Designing a minibinder against a DUF7793 protein

The target is a DUF7793 domain-containing protein from a Flavobacteriales bacterium.

Target sequence: MLPLGKARPFELWREQDRLHLHLASGTRVGVREMKELLRLIEALDPGRMCPVLYWQDELVQVDVRARDLLRRACRGQGRAVGFVVRDVADRVQGNFFQRFHRPRFPFRVCHDQEDALRWFRERRQAIQLGMPR

Starting binder: EEEEEEEEKKNALKELIKELEELLEQIEQEVEKHGIKKDIDKKLKKYKKKIEKFKARLDEDDGEDYADLFEELEKLLFGIKELLKKLKKLAQ

The two are predicted to dock like this:
Amino acid sequence: MLPLGKARPFELWREQDRLHLHLASGTRVGVREMKELLRLIEALDPGRMCPVLYWQDELVQVDVRARDLLRRACRGQGRAVGFVVRDVADRVQGNFFQRFHRPRFPFRVCHDQEDALRWFRERRQAIQLGMPR
Amino acid sequence: EEEEEEEEKKNALKELIKELEELLEQIEQEVEKHGIKKDIDKKLKKYKKKIEKFKARLDEDDGEDYADLFEELEKLLFGIKELLKKLKKLAQ
Repeated sequence: MLPLGKARPFELWREQDRLHLHLASGTRVGVREMKELLRLIEALDPGRMCPVLYWQDELVQVDVRARDLLRRACRGQGRAVGFVVRDVADRVQGNFFQRFHRPRFPFRVCHDQEDALRWFRERRQAIQLGMPR
Repeated sequence: EEEEEEEEKKNALKELIKELEELLEQIEQEVEKHGIKKDIDKKLKKYKKKIEKFKARLDEDDGEDYADLFEELEKLLFGIKELLKKLKKLAQ
């Protein structure tokens, strides 16, 4: 395995009102990688104002221990994550994370990007009005 | 509280198994529709058999088995994803 000199297995960037996270085909995210992702997200958005628009290519694996770390990292005040799924297998994976690991941050399996963006807008409005999340 | 969380994990595993069965049914329909190779059909039969074994194991109800069963189901899902990738290539 030659990890040196390779591009990162993910792309992470911030636009004005959201973060984008994309995991490339064949990426495996363990505890070490998840800690690094969480650190980078915090660096890009220390005010915790942005939800994350997340999608993945084929054969991406996120270890159980990494999912557990993510579940605990945002104790009810975490940023929203919209998982945009492009096939049924990713939908099953997202549903399993939601039901089995039960994230402590707002998490939603979304049909497409517009579905996720609509949800982000609804959350933002509720926060601005001081409504319960 | 931990016992309630374990019961919820069992329910989540039941729902995952159901979703995997639905996924395999969709793959079967695509295989039949396109008349695709017998070796893929053989793999589908193997996955169905594994799912039936998982259902039986889940009924036996052991908390330690939930974590092991979860990992095995993830391997099965990953194998199904590899099969879907192969099917997409063959359909082109």

Every structure and effect described here is a computed prediction, and none has been confirmed by experiment.

Step 1. We begin with Glu8Gln + Leu16Ile + Lys85Phe in the binder, and predicted affinity is essentially unchanged. On the binder's first helix, Gln8 gives up a salt bridge to target Arg102, while Ile16 touches target Phe96 as leucine did. On the third helix, Phe85 still lies against target Glu58 and Leu59 but cannot pair with the glutamate's charge. The starting design remains the parent sequence.

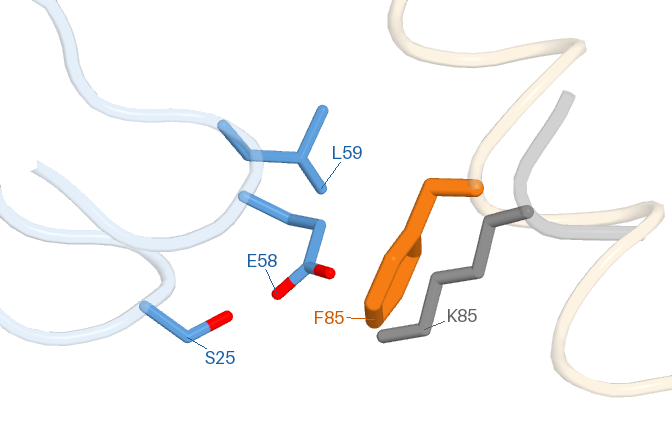
Lys85Phe beside target Glu58 and Leu59, with the old side chain in gray, the new one in orange and target residues in blue. The close-ups each come from a single predicted structure, whose polar contacts are dashed; the description keeps to bonds found in a majority of the models.

Step 2. Ala12Val + Glu82Ser + Lys85His ranks about level with the parent sequence. Val12 meets target Arg99 just as alanine did, the short Ser82 only grazes target Leu59, and His85 stays in place without the salt bridge to target Glu58. Contacts gained elsewhere, including a salt bridge from binder Lys88 to target Asp87, may offset those losses. Nothing is carried forward.

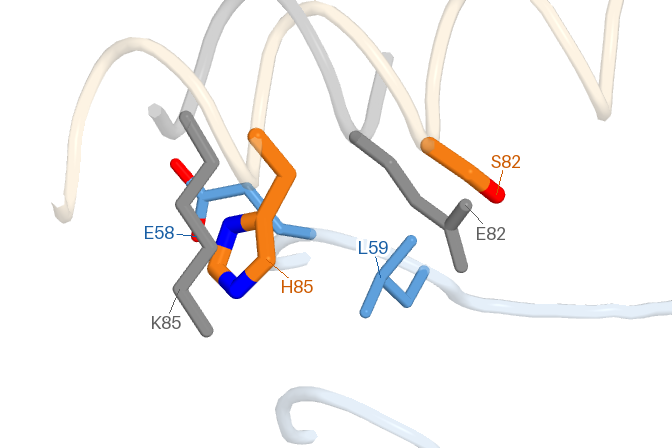
Lys85His and Glu82Ser near target Glu58 and Leu59.

Step 3. Phe70Val + Glu74Arg + Leu84Tyr, all on the third helix, is expected to reduce affinity. In the parent sequence, Phe70 rests against target Phe96, Phe100 and His101, Glu74 pairs with target Arg67, and Leu84 brushes target Ala89. The variant cannot be placed reliably on the target, so its contacts are unknown. Putting one arginine opposite another is a plausible penalty, but that is only an inference.

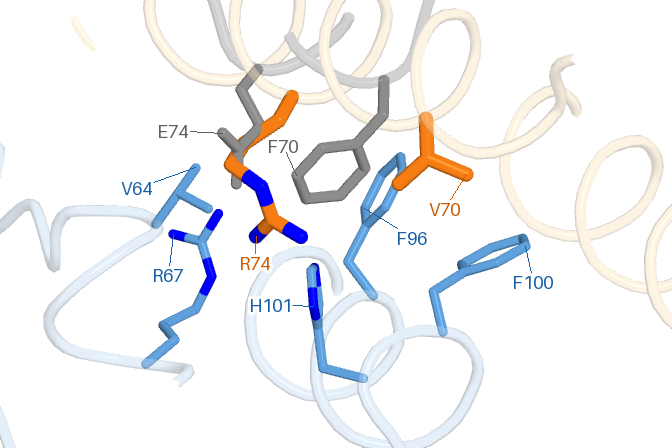
Phe70Val and Glu74Arg, with target Arg67, Phe96, Phe100 and His101.

Step 4. With Ala12Met + Glu74Leu + Lys81Ser, predicted affinity holds roughly steady, although the binder shifts on the target. The long Met12 reaches beyond target Arg99 to Asn95, Phe96 and Phe100. Leu74 trades the salt bridge with target Arg67 for contact with Gln93, and Ser81 loses the lysine's links to target Ala89, Asp90 and Gln93. New nonpolar contact may balance lost polar bonds, and the parent sequence stays.

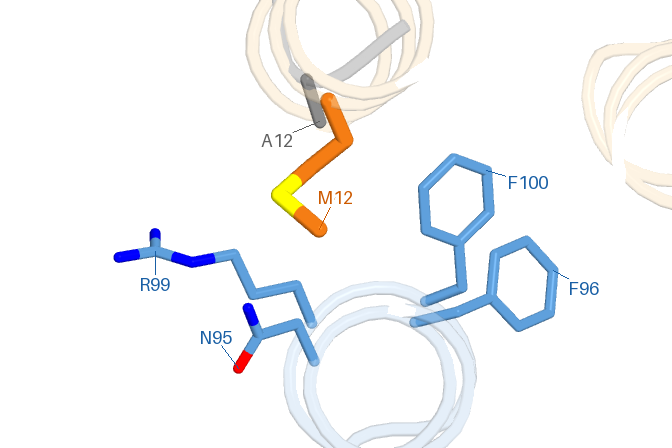
Ala12Met among target Asn95, Phe96, Arg99 and Phe100, with the old binder overlaid on the new pose.

Step 5. Glu15Asp + Leu16Phe + Lys85Val brings a large predicted gain. Asp15 keeps the salt bridge to target Arg99 and now also nestles against that residue and Phe96. Phe16 spans target Val92 and Phe96, where leucine reached only Phe96, and Val85 sits against the target's Glu58 and Leu59 loop without a salt bridge. An aromatic ring plausibly suits the hydrophobic face of the target helix, though the credit belongs to the set. This becomes the parent sequence.

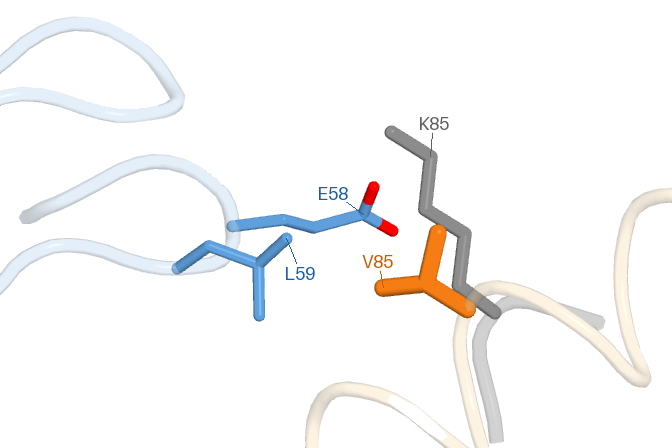
Lys85Val against target Glu58 and Leu59.

Step 6. Ala12Val + Glu19Asp + Gln29Tyr is expected to enhance affinity. Val12 extends from target Arg99 to Phe96 and Phe100, Asp19 preserves the contacts with target Val92 and Phe96, and position 29 makes no lasting contact before or after. In step 2, the same valine reached only Arg99, so its fit may depend on neighbors such as binder Phe16. All three substitutions enter the parent sequence.

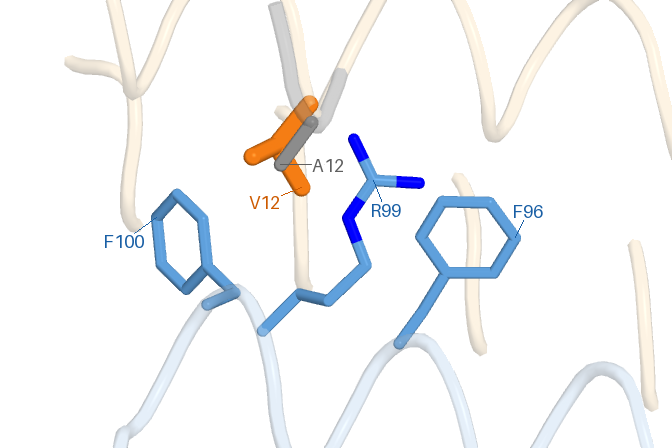
Ala12Val beside target Phe96, Arg99 and Phe100.

Step 7. For Val12Asp + Tyr66Met + Val85Phe, predicted affinity is much lower. Asp12 finds a salt bridge with target Arg102 but lets go of Phe96, and Met66 loses the tyrosine's contact with target Phe100. Phe85 touches the same loop residues as valine. Binder Lys9, Asp15 and Asp19 also lose their contacts with these phenylalanines, suggesting that a new charge pair is poor payment for uncovering the aromatic patch.

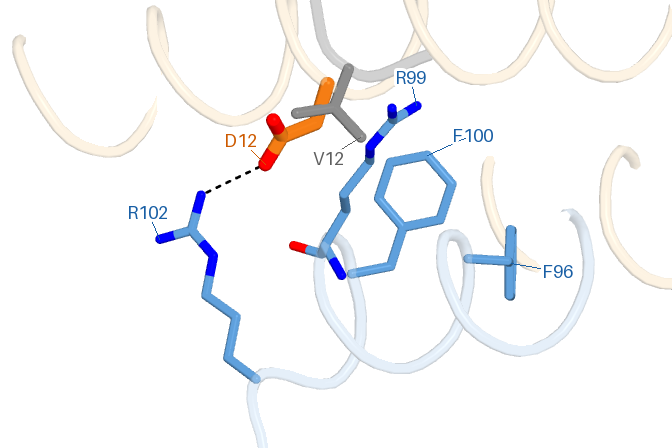
Val12Asp with target Phe96, Arg99, Phe100 and Arg102.

Step 8. Glu8Lys + Phe78Tyr + Glu82Asp ranks far lower than the parent sequence. Reversing the charge at position 8 removes the salt bridge to target Arg102. Tyr78 stays on target Gln61 and hydrogen-bonds to the backbone of Val62, but leaves Leu59, which Asp82 now touches. A carboxylate is probably a poor replacement for a ring beside leucine, and some contacts with target Phe96 and Phe100 disappear too.

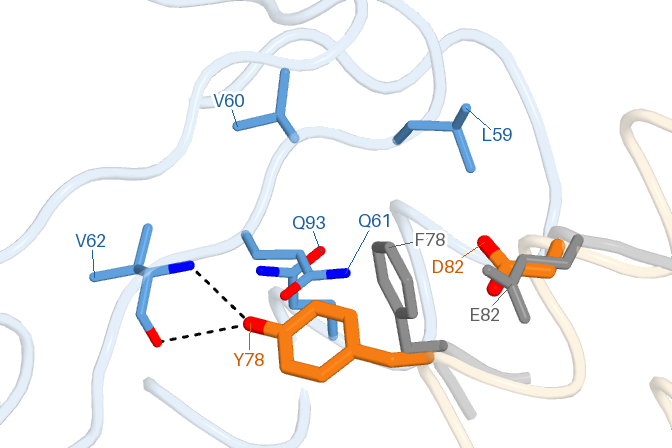
Phe78Tyr and Glu82Asp near target Leu59, Gln61 and Val62.

Step 9. Leu23Ile + Phe78Leu + Leu84Arg gives a large predicted loss. Yet Ile23 still meets target Val88 and Ala89, Leu78 still meets target Leu59 and Gln61, and Arg84, in place of a leucine that hardly reached the target, adds a salt bridge to its Asp87. The contacts do not explain this result. Side-chain shape may matter even when the partners stay the same.

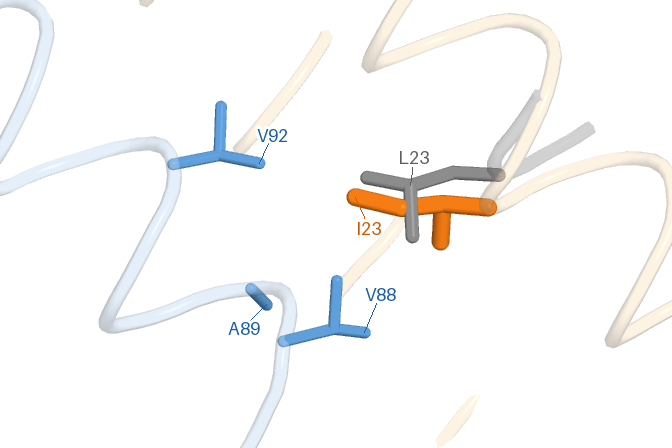
Leu23Ile beside target Val88, Ala89 and Val92.

Step 10. Asp15Val + Glu21Gln + Leu77Phe is expected to reduce affinity. Val15 loses target Phe96 and the salt bridge to Arg99, although binder Asp19 takes up that pairing. Position 21 remains away from the interface. Phe77 spreads from target Gln93 to Ala89 and Val92, but contacts with target Val64, Phe96 and Phe100 drop away elsewhere. The larger ring apparently does not make up for what is lost.

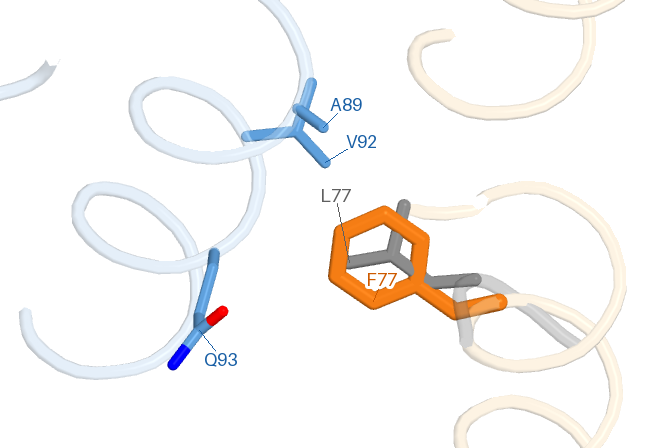
Leu77Phe against target Ala89, Val92 and Gln93.

Step 11. After Glu8Asp + Phe16Leu + Tyr66His, predicted affinity is lower. Asp8 preserves the salt bridge to target Arg102, while His66 only skims target Phe100. Leu16 touches target Asn95 and Phe96 but no longer Val92, and binder residues 12, 15 and 19 all come away from Phe96. This fits the idea that Phe16 helps seat the first helix, without isolating its effect.

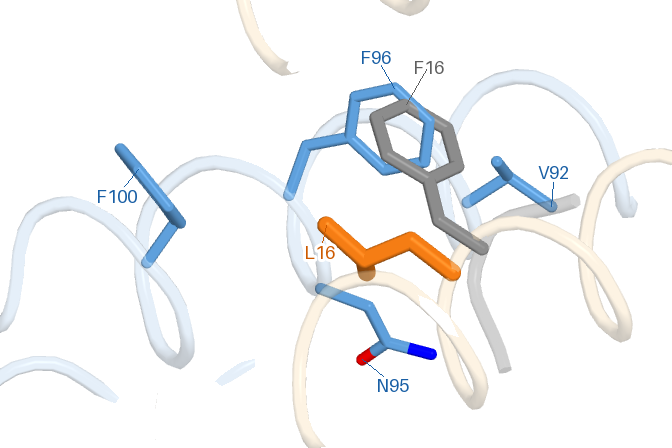
Phe16Leu with target Val92, Asn95 and Phe96.

Step 12. Asp19Val + Phe70Thr + Lys81Tyr is expected to reduce affinity sharply. Val19 keeps target Val92 but loses Phe96, and Thr70 keeps both target phenylalanines but loses His101. Tyr81 touches target Leu59, Asp87 and Ala89 and hydrogen-bonds to Asp87, at the price of the lysine's salt bridge to Asp90 and hydrogen bond to Gln93. That exchange may contribute, although step 4 shows that losing Lys81 can be absorbed in another setting.

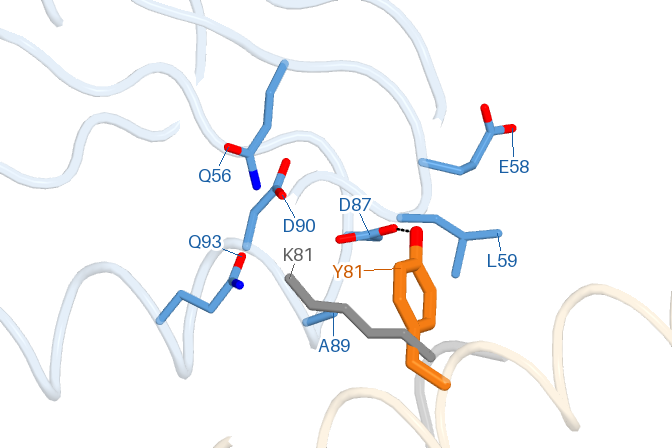
Lys81Tyr among target Leu59, Asp87, Ala89, Asp90 and Gln93.

Step 13. Lys53Asp + Asp62Ala + Phe70Gly ranks higher than the parent sequence. Position 53, in the binder's second helix, and position 62, in a loop, stay clear of the target. Gly70 scarcely reaches target Phe96 and Phe100, which the ring contacted along with His101. Meanwhile binder Leu13 gains target Phe96, and Glu5 and Glu8 form salt bridges to target Arg102 and Arg99, respectively, though binder Asp15 and Asp19 lose some contact. Removing the side chain may let the helices settle differently, in a way valine and threonine did not, but the distant substitutions could also contribute. This is the new parent sequence.

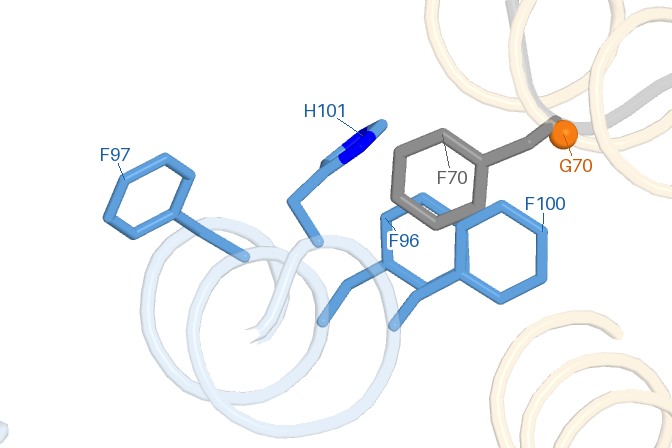
Phe70Gly near target Phe96, Phe100 and His101.

Step 14. Glu8Leu + Tyr66Glu + Lys81Leu produces a predicted loss. Leu8 abandons the salt bridge to target Arg99, and position 66 remains on the fringe of target Phe100. Leu81 retains target Ala89 but has no amino group to offer Asp90 or Gln93. Both leucines replace charges that had complementary partners, which is a likely cost.

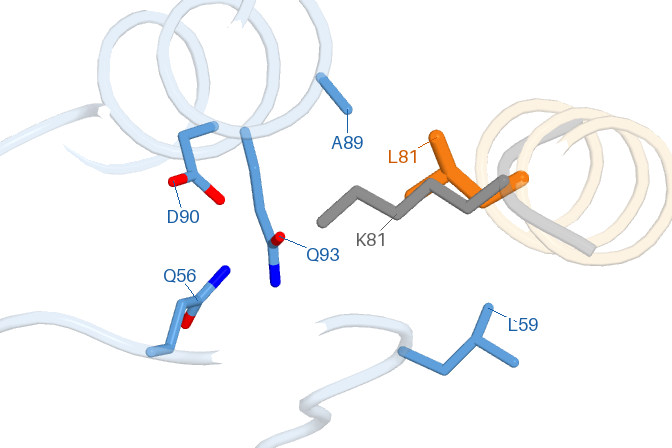
Lys81Leu beside target Ala89, Asp90 and Gln93.

Step 15. Phe16Ile + Tyr66Leu + Glu71Leu ranks lower. Ile16 holds target Phe96 but loses Val92, Leu66 remains marginal at target Phe100, and Leu71 leaves target Val64 for glancing contacts with Arg67, Phe100 and His101. The salt bridges from binder Glu5 and Glu8 also vanish. As in step 11, an aliphatic residue at position 16 seems to cover this surface less well than the ring.

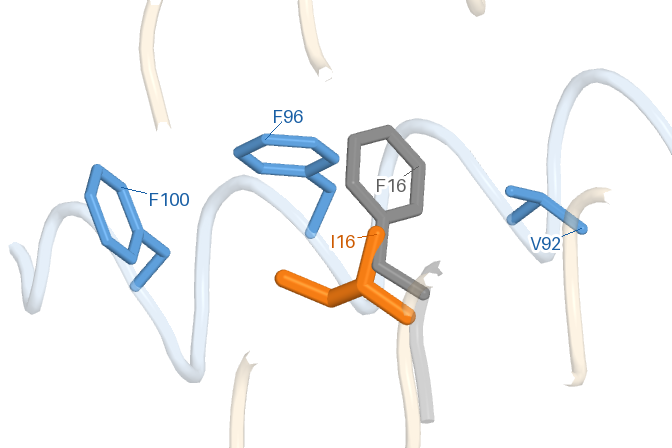
Phe16Ile with target Val92 and Phe96.

Step 16. With Asp19Leu + Glu74Val + Val85His, predicted affinity is far lower. Val74 still touches target Phe96 but loses the salt bridge to Arg67 and the hydrogen bond to His101, although binder Glu71 picks up Arg67. Leu19 extends from target Val92 to Val88 and Ala89, apparently displacing binder Leu23 from both. His85 keeps target Leu59 but loses Glu58, and the salt bridge from binder Asp15 to target Arg99 breaks. Several losses probably add up.

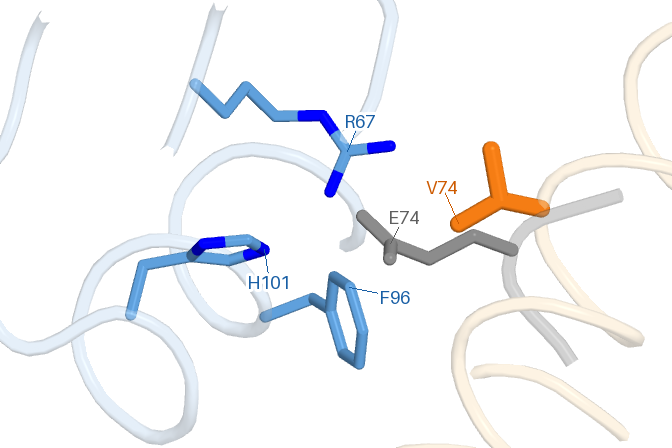
Glu74Val with target Arg67, Phe96 and His101.

The best design is therefore the one from step 13, which also carries the substitutions of steps 5 and 6. It ranks far higher than the starting binder, and its interface is predicted with confidence.

Final binder: EEEEEEEEKKNVLKDFIKDLEELLEQIEYEVEKHGIKKDIDKKLKKYKKKIEDFKARLDEDAGEDYADLGEELEKLLFGIKELLVKLKKLAQ

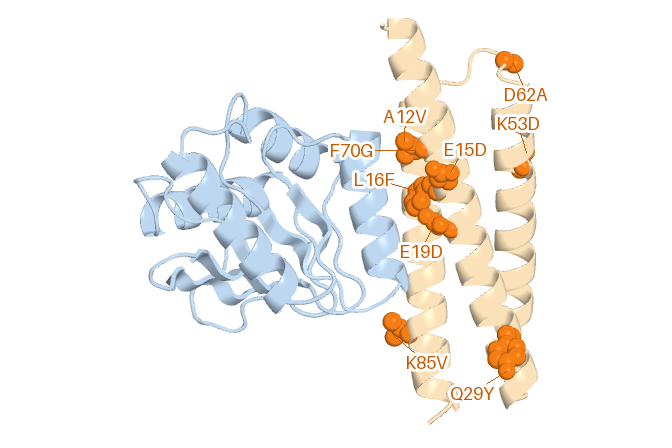
The final complex, with the target in pale blue, the binder in pale orange and side chains that differ from the start as orange spheres.

So what does this target want? The predictions favor nonpolar cover for its Val88, Ala89, Val92, Phe96 and Phe100, supplied by the binder's first helix: a compact valine at 12, leucines at 13 and 23, and an aromatic ring at 16. They favor acidic binder residues at 5, 8 and 15, facing target Arg99 and Arg102, and a short aspartate at 19.

On the binder's third helix, the favored design puts Glu74 between target Arg67 and His101, Leu77 on Gln93, and Lys81 beside Asp90 and Gln93. Binder Phe78 and Val85 cover target Leu59, while Lys88 pairs with target Glu58. Position 70 can do without a side chain.

The predictions argue against a charge at binder position 12, aliphatic residues at 16 or 19, replacing Phe78, and removing the charges that face the target's arginines and Asp90. Because substitutions always came in groups, these preferences are inferences, and an extra contact is no guarantee of higher predicted affinity.